The target was polyamine aminopropyltransferase.

Target sequence: MIQKLFSYIIPIKIFKKKSERSKIIEVTWANGELVLDSENTNYSYGSLQRILRYGLRNIGYDKILKMDHILLLGVAGGSVIKTLVDEIEYKGKVTGVEIDSEIIQIANQYFDLDKIKQLEIIIDDAFEFVLKTKNKYDLIIIDIFEDIKMPNFLFESFFSERICFLLKNNGFVLFNTMILDEAHNVRNRKYISEIDSNLYTSKMLPRIEVHNELIIIEKSFKF

Starting minibinder sequence: MTKLQKKRKIRRTYASKASDAMDDFEKAIKNREPSEEELKALIDLTIVLLKLRIEMEIALKAVD

In silico complex, binder last:
């Protein structure tokens, strides 16, 4: 592949599309790797994969290997799913919820997402899916962005309470957030303060890849 | 815009320029099959991509 080879010299864009849901979606060869980007941020692979890998490592790979069902809200190119299946060797089920079917088509074409046997893709609004699902999960990964922006409902207490309700005992939430200004710091601190500390423990992993802050919530009975 | 956002925009601009150079190269070799001309086109593409890399690095340093 000549484009892959030349990508060690300079990044080479190989696909661009304007999606109705996502504004601009690009696929680029960079340093011998394919990445999925929006106009102003990385959507999958590249820095996003490193961010979520760090969060998964913080939860603990040994704990993840014992899980049966993982929910991913926001799939994009599916890099975190490959980290789970290929790097961690997780053997359980992954349910991925993605509102933009065009991104899934791109992920299937350029990133082989449709070859992952453990993965079920549901095209749905994550808000609607979370309200209606009857399953409980060992891990819920929230990775929803519209370019550099995050939908407000993700931070509302009714949504976080529903997400935490969907956790199995000893379950985790891994919530990827973006911090671009002080209002976002206040937003994240408020979010953490509203988690019921009698039932859950929470922590923040700040300043990952400059602008990302991970929130990890663990379902606990000891307090 | 943050420095990281500015650098990202520069990288995307040059990725698009590199894509254009790749397209020109592919058009040039599809219409001809003499191996000497293919080698010359490959050398020309390599030079263009190296020049674009240098220009990109200069632009990135200007952000710092």
């Amino acid at each position: 592949m000549i484009q892959k080879l030349f990508s060690y010299i300079i990044p080479i864009k190989i696909f661009k599309k304007k999606s109705e849901r996502s504004k601009i979606i690009e696929v680029t060869w960079a340093n011998g790797e394919l990445v999925l980007d929006s106009e102003n941020t990385n959507y999958s692979y590249g820095s996003l994969q490193r961010i979520l890998r760090y969060g998964l490592r913080n939860i603990g790979y040994d704990k993840i290997l014992k899980m049966d069902h993982i929910l991913l809200l926001g799939v994009a190119g599916g890099s975190v799913i490959k980290t789970l299946v290929d790097e961690i060797e997780y053997k359980g089920k992954v349910t991925g919820v993605e509102i933009d079917s065009e991104i899934i088509q791109i992920a299937n074409q350029y990133f082989d997402l449709d070859k992952i046997k453990q993965l079920e893709i549901i095209i749905d609004d994550a808000f609607e899916f979370v309200l209606k699902t009857k399953n409980k999960y060992d891990l819920i990964i929230i990775d929803i962005f519209e370019d550099i922006k995050m939908p407000n409902f993700l931070f509302e207490s009714f949504f976080s309470e529903r997400i935490c309700f969907l956790l199995k005992n000893n379950g985790f939430v891994l919530f990827n957030t973006m911090i671009l200004d002080e209002a976002h710091n206040v937003r994240n601190r408020k979010y953490i303060s509203e988690i019921d500390s009698n039932l859950y423990t929470s922590k923040m992993l700040p300043r990952i890849e400059v602008h990302n802050e991970l929130i990890i919530i663990e379902k606990s009975f000891k307090f | 815009m943050t420095k990281l956002q500015k650098k990202r925009k520069i990288r995307r601009t040059y990725a698009s320029k590199a894509s254009d150079a790749m397209d020109d190269f592919e058009k040039a070799i599809k219409n001809r099959e003499p191996s000497e001309e293919e080698l010359k086109a490959l050398i020309d593409l390599t030079i263009v991509l190296l020049k674009l890399r240098i220009e990109m690095e200069i632009a990135l340093k200007a952000v710092d």

Every structure and every effect on binding described here was predicted by computation, and none was measured.

The first mutant carried p.Ala15Gln, and its predicted target engagement was reduced relative to the starting design. Ala15, in the binder's first helix, had nestled against target Pro11 and Ile12 and made a backbone-to-backbone hydrogen bond with Lys13. With glutamine, the complex could not be modelled reliably. Such a close approach of backbones probably left little room for a long side chain, and the starting design remained the current lead.

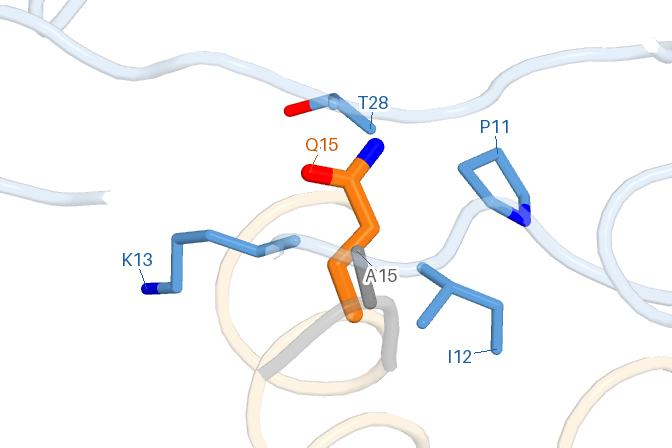
The p.Ala15Gln edit (old side chain gray, new one orange) beside target Pro11, Ile12, Lys13 and Thr28 (blue). The close-ups each come from a single predicted structure, whose polar contacts are dashed; some don't hold up in repeat predictions, and the text doesn't count them.

With p.Arg53Lys engineered into its second helix, the binder was predicted to be an essentially unchanged partner. Like arginine, lysine lay against target Ile9 and Ile10 and hydrogen-bonded to the Ile9 backbone. Both have a long hydrocarbon stem and a hydrogen-bond donor at the tip, which seemed sufficient here. The edit was not kept.

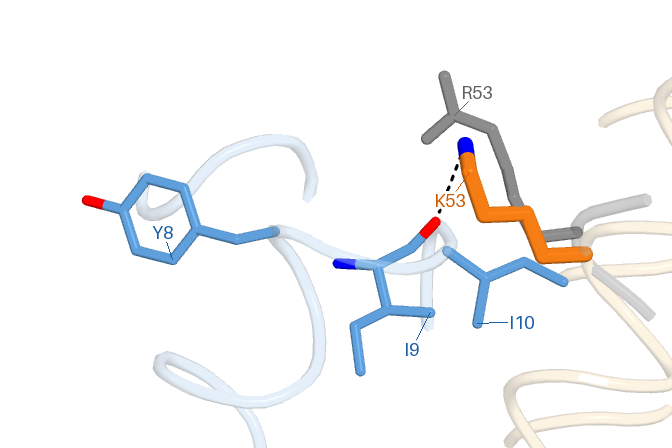
Binder position 53 with p.Arg53Lys, near target Tyr8, Ile9 and Ile10.

Once the binder acquired p.Leu45Phe, the complex was expected to be more stable. This second-helix position touched target Phe6 before and after, and one aromatic ring may have fitted the other better than leucine had. Although binder Ala15 and Met22 lost contact with target Ile12, this mutant became the current lead.

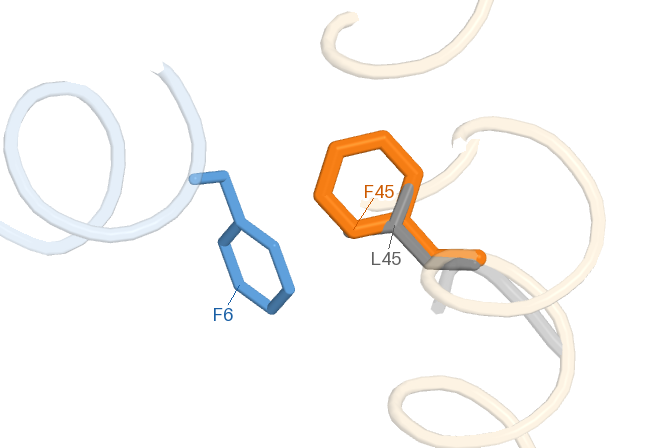
The p.Leu45Phe edit next to target Phe6.

The binder was next changed by p.Glu26Leu, and what followed for predicted binding was impairment. The binder's Glu26, in the first helix, had only grazed target Gln3, yet the leucine mutant had no dependable placement on the target. So faint a contact did not explain the loss, and the glutamate stayed.

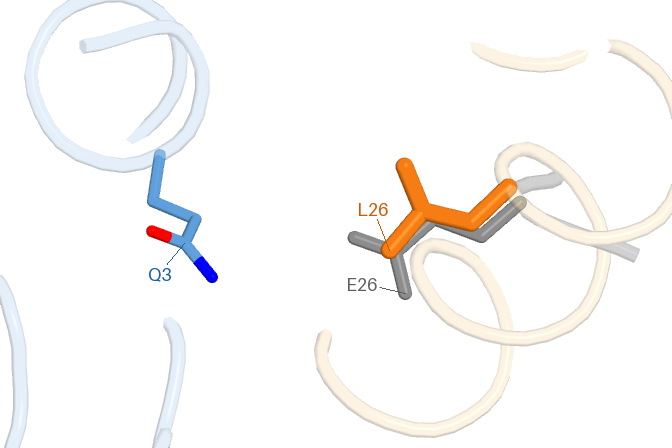
Binder position 26 with p.Glu26Leu, beside target Gln3.

Binding-wise, the p.Arg8Lys mutant was predicted to be impaired relative to the current lead. Arg8, early in the first helix, had rested against target Thr41 in a loop, whereas lysine left the binding arrangement uncertain. Positive charge alone was apparently not enough, and the flat, hydrogen-bonding end of arginine may have mattered. The edit was dropped.

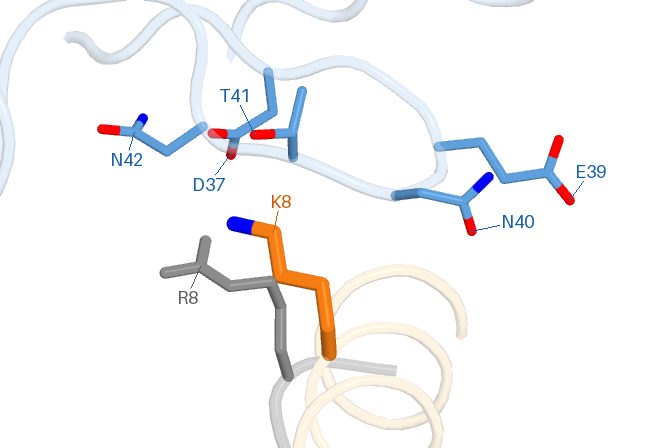
The p.Arg8Lys edit with target Asp37, Glu39, Asn40, Thr41 and Asn42.

With p.Leu4Tyr, computed binding held steady against the current lead. Near the start of the first helix, tyrosine leaned on target His211 just as leucine had, and binder Arg8 picked up a hydrogen bond to the target Thr41 backbone. The larger ring brought no evident advantage, so leucine remained.

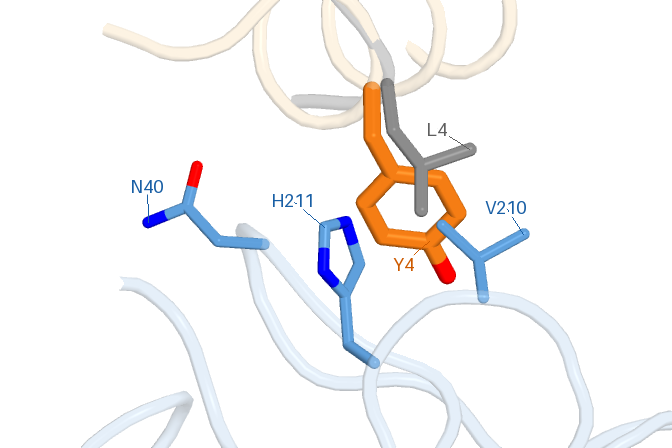
Binder position 4 with p.Leu4Tyr, near target Asn40, Val210 and His211.

The p.Ala15Ser edit left predicted target engagement comparable to that of the current lead. Serine preserved both the contact with target Pro11 and the backbone hydrogen bond with Lys13. Set beside the glutamine result, this suggested that the position tolerated a polar group provided the side chain stayed small. Alanine was retained.

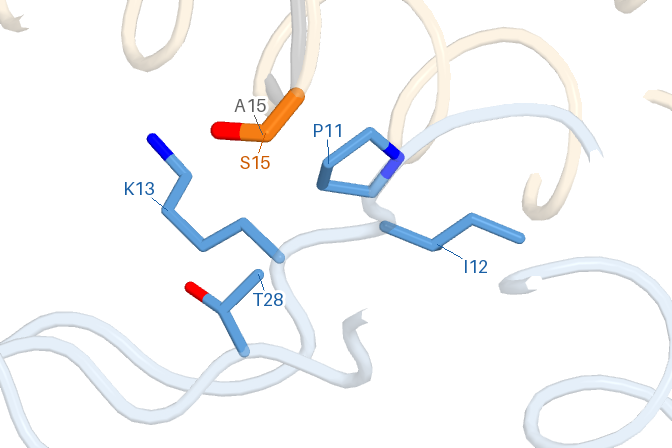
The p.Ala15Ser edit beside target Pro11, Ile12, Lys13 and Thr28.

Engineering p.Ala18Ile into the current lead made it a much looser partner in the prediction. Ala18, about one helical turn beyond Ala15, had sat against target Ile12, and with isoleucine no trustworthy complex emerged. A bulky, branched side chain probably could not fit where a methyl group already reached the target. The mutant was discarded.

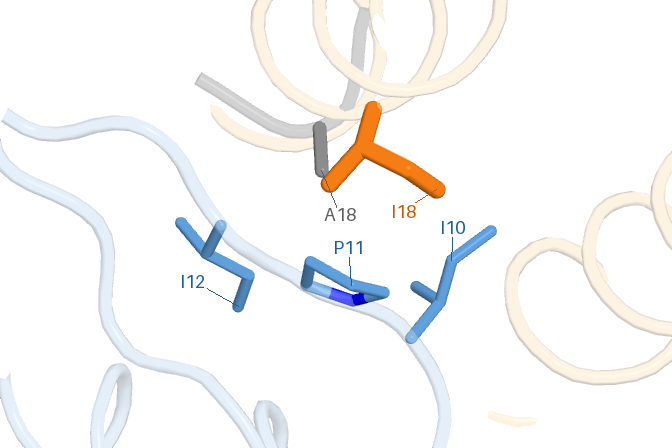
Binder position 18 with p.Ala18Ile, facing target Ile10, Pro11 and Ile12.

When the binder acquired p.Phe25Tyr, the modelled complex was far more stable. Both rings, projecting from the first helix, lay against target Ile2. Tyrosine adds only a hydroxyl, which might have suited a partly exposed site, but it gained no new target partner, and the contacts did not account for the size of the effect. This mutant became the current lead.

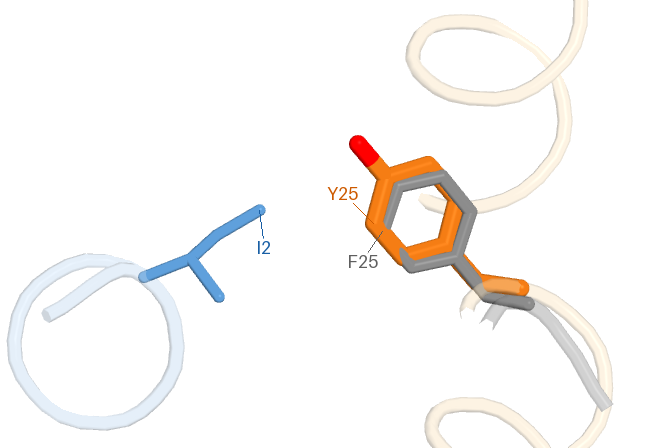
The p.Phe25Tyr edit next to target Ile2.

The binder was then changed by p.Gln5Val and p.Leu50Phe together, and the predicted consequence was weaker binding. In the first helix, Gln5 had brushed target Ile148 and Leu180, while valine met Asn40 instead. In the second, position 50 stayed against target Ile9. Binder Met1 also reached target Ile148 and Leu180, and binder Leu49 reached Ile9. These added contacts did not explain the decline, which could not be assigned to either edit alone. Neither was kept.

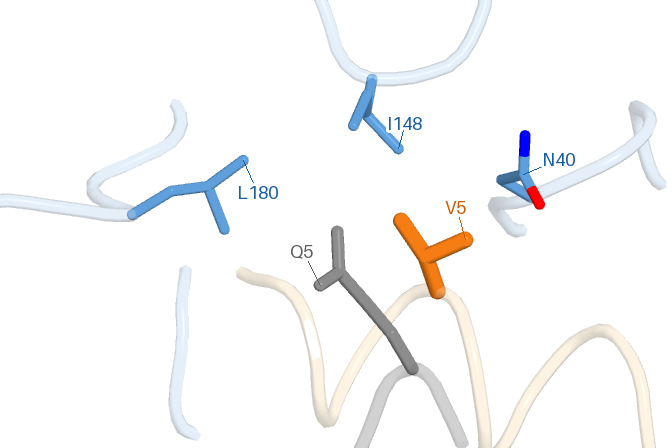
The p.Gln5Val edit with target Asn40, Ile148 and Leu180.

In terms of computed binding, the p.Leu49Gln mutant was impaired. Glutamine still touched target Phe6 and Ile10 from the second helix, as leucine had, while binder Leu4 lost touch with target His211. Placing a polar amide against hydrophobic side chains probably cost it favorable contact with water and offered little in return. Leucine stayed.

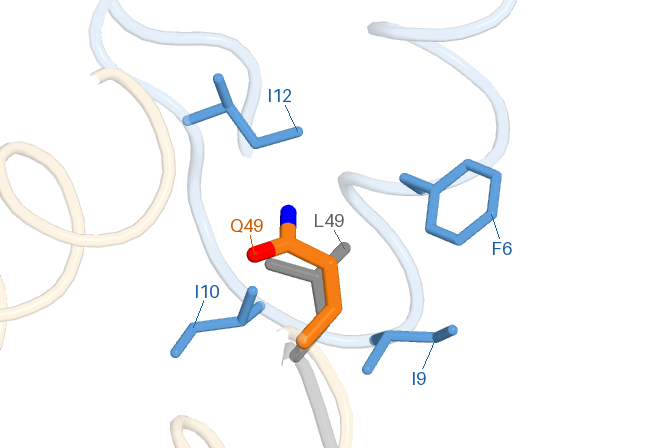
Binder position 49 with p.Leu49Gln, among target Phe6, Ile9, Ile10 and Ile12.

With p.Tyr25Met, predicted binding deteriorated sharply against the current lead. Tyrosine had covered target Ile2, but methionine made no lasting contact with the target. Since phenylalanine had also reached Ile2, a broad, rigid ring seemed to hold this contact better than a flexible hydrophobic chain. Tyrosine was retained.

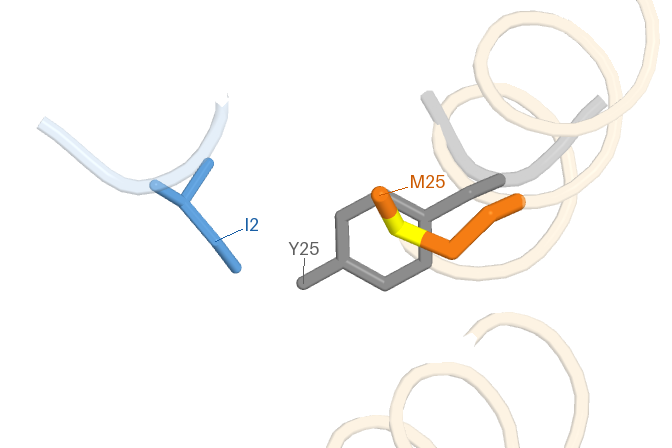
The p.Tyr25Met edit beside target Ile2.

Under p.Arg12His, predicted engagement of the target was comparable to that of the current lead. Arg12, in the first helix, had formed a salt bridge with the target's Glu26 and lain along Glu39, hydrogen-bonding to its backbone. Histidine touched both glutamates and hydrogen-bonded to Glu26. That polar contact apparently could substitute for the salt bridge, but the edit was not adopted.

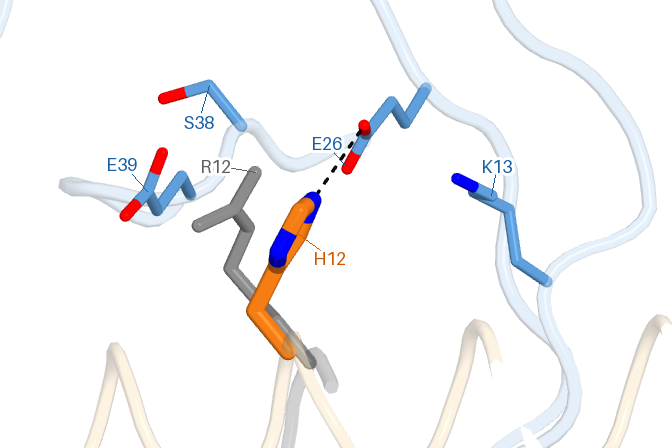
Binder position 12 with p.Arg12His, near target Lys13, Glu26, Ser38 and Glu39.

With both p.Arg8Tyr and p.Leu50Trp engineered in, the binder was expected to be about as tight a partner as before. In the current lead, Arg8 formed a salt bridge with target Asp37 and touched Asn40 and Thr41. Tyrosine lay against the same residues and hydrogen-bonded to Asp37 and to the backbones of Thr41 and Asn42, while tryptophan kept the contact with target Ile9.

Nearby, binder Lys9 gained a hydrogen bond to target Asn40, and binder Arg12 gained bonds to Thr28 and Asp37 but no longer lay along Glu39. The richer polar network brought no net benefit, though opposing effects of the two edits could not be excluded. Both were set aside.

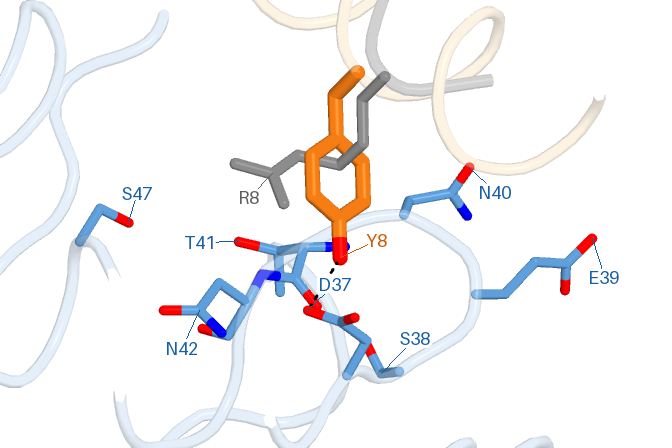
The p.Arg8Tyr edit with target Asp37 through Asn42 and Ser47.

After the binder acquired p.Arg8His and p.Met22Val, the complex was predicted to be more stable. Histidine gave up the salt bridge but fitted against target Asp37, Asn40 and Thr41, hydrogen-bonding to the backbones of Ser38 and Thr41. Farther along the first helix, Met22 had touched target Gln3, and valine touched Ile12 as well. Binder Ala15 also gained contact with target Lys13. A compact polar ring in the loop or the restored hydrophobic contact could have helped, but neither edit was tested alone. Both were carried into the current lead.

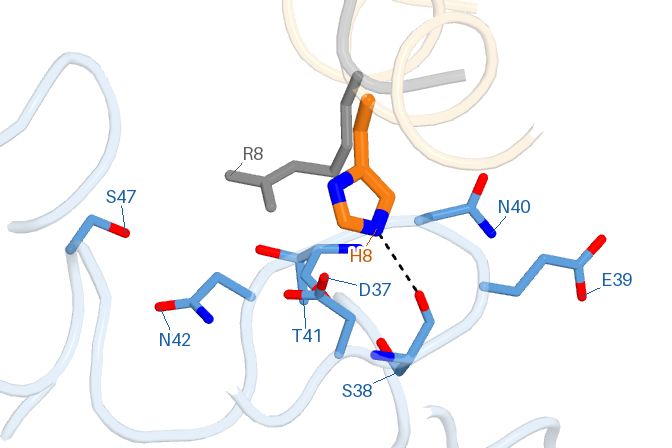
The p.Arg8His edit with target Asp37 through Asn42 and Ser47.

The binder was changed by p.Leu4Phe, with no net effect on predicted binding. Phenylalanine kept leucine's contact with target His211 and extended to Thr41 and Ile148, while binder Gln5 settled against Asn40 and Ile148. As with tyrosine, extra bulk appeared to be accommodated without being rewarded, and leucine stayed.

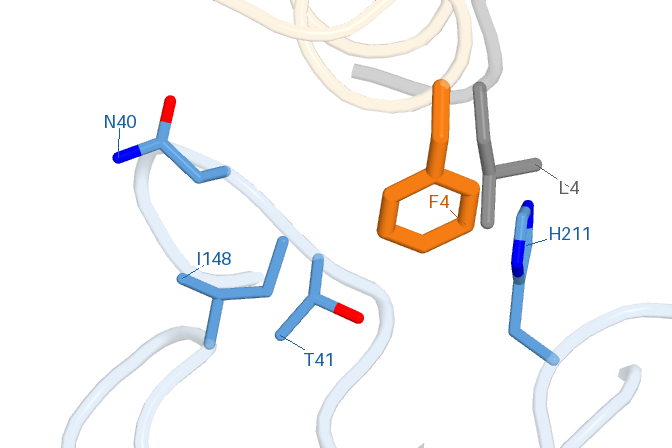
Binder position 4 with p.Leu4Phe, near target Asn40, Thr41, Ile148 and His211.

As for modelled binding, the p.Gln5Lys mutant was severely impaired. Glutamine had only skimmed target Asn40 and Ile148, whereas lysine pressed against both, and binder His8 gained a hydrogen bond to the target Glu39 backbone. A charge beside hydrophobic Ile148 may have been costly, although the contacts alone did not explain so large a drop. The edit was rejected.

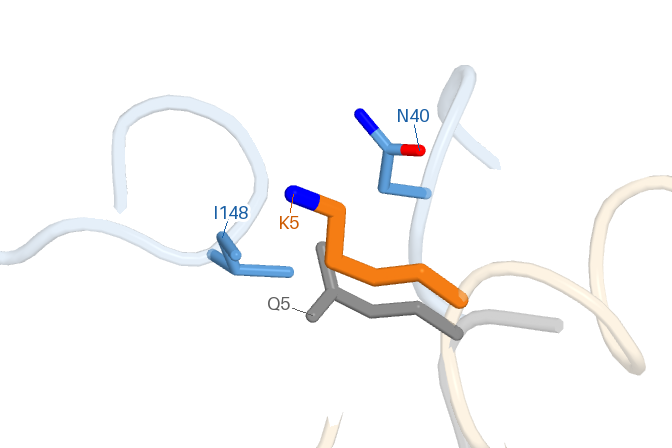
The p.Gln5Lys edit beside target Asn40 and Ile148.

The best design overall combined p.Arg8His, p.Met22Val, p.Phe25Tyr and p.Leu45Phe. It had a confidently modelled interface and was predicted to bind far better than the starting design.

Final sequence: MTKLQKKHKIRRTYASKASDAVDDYEKAIKNREPSEEELKALIDFTIVLLKLRIEMEIALKAVD

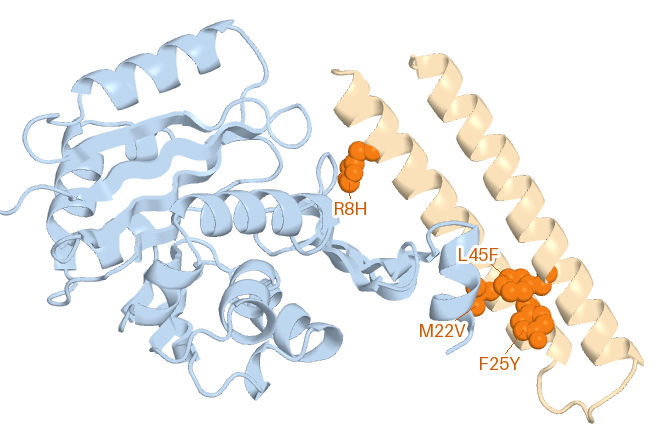
The whole final complex, with the target pale blue, the binder pale orange and the side chains that differ from the start shown as orange spheres.

The predictions favored a binder that covered the target's hydrophobic N-terminal stretch. Binder Leu42, Phe45, Thr46 and Leu49 gathered around target Phe6, with an aromatic ring preferred at position 45 and a nonpolar side chain at 49. Binder Tyr14, Leu50, Met56 and the stem of Arg53 covered target Ile9 through Pro11, and lysine served equally at 53. Target Ile2 was best met by a ring at binder position 25, especially tyrosine.

Along target Pro11 to Lys13, the predictions favored small side chains: alanine or serine at binder position 15 and alanine at 18, with binder Ser16 and Ser19 hydrogen-bonding to Lys13. The target's acidic patch suited polar partners, with arginine or histidine at binder position 12 facing Glu26, and binder Lys9 pairing with Glu39. Histidine at binder position 8, against target Asp37 to Thr41, and valine at 22, against Gln3 and Ile12, were favored as a pair.

The choices to avoid, by these predictions, were bulk at binder positions 15 and 18, lysine at 5 or 8, methionine at 25, leucine at 26, glutamine at 49, and valine at 5 combined with phenylalanine at 50. Larger rings at position 4 offered nothing, and added contacts were not in themselves a sign of stronger predicted binding.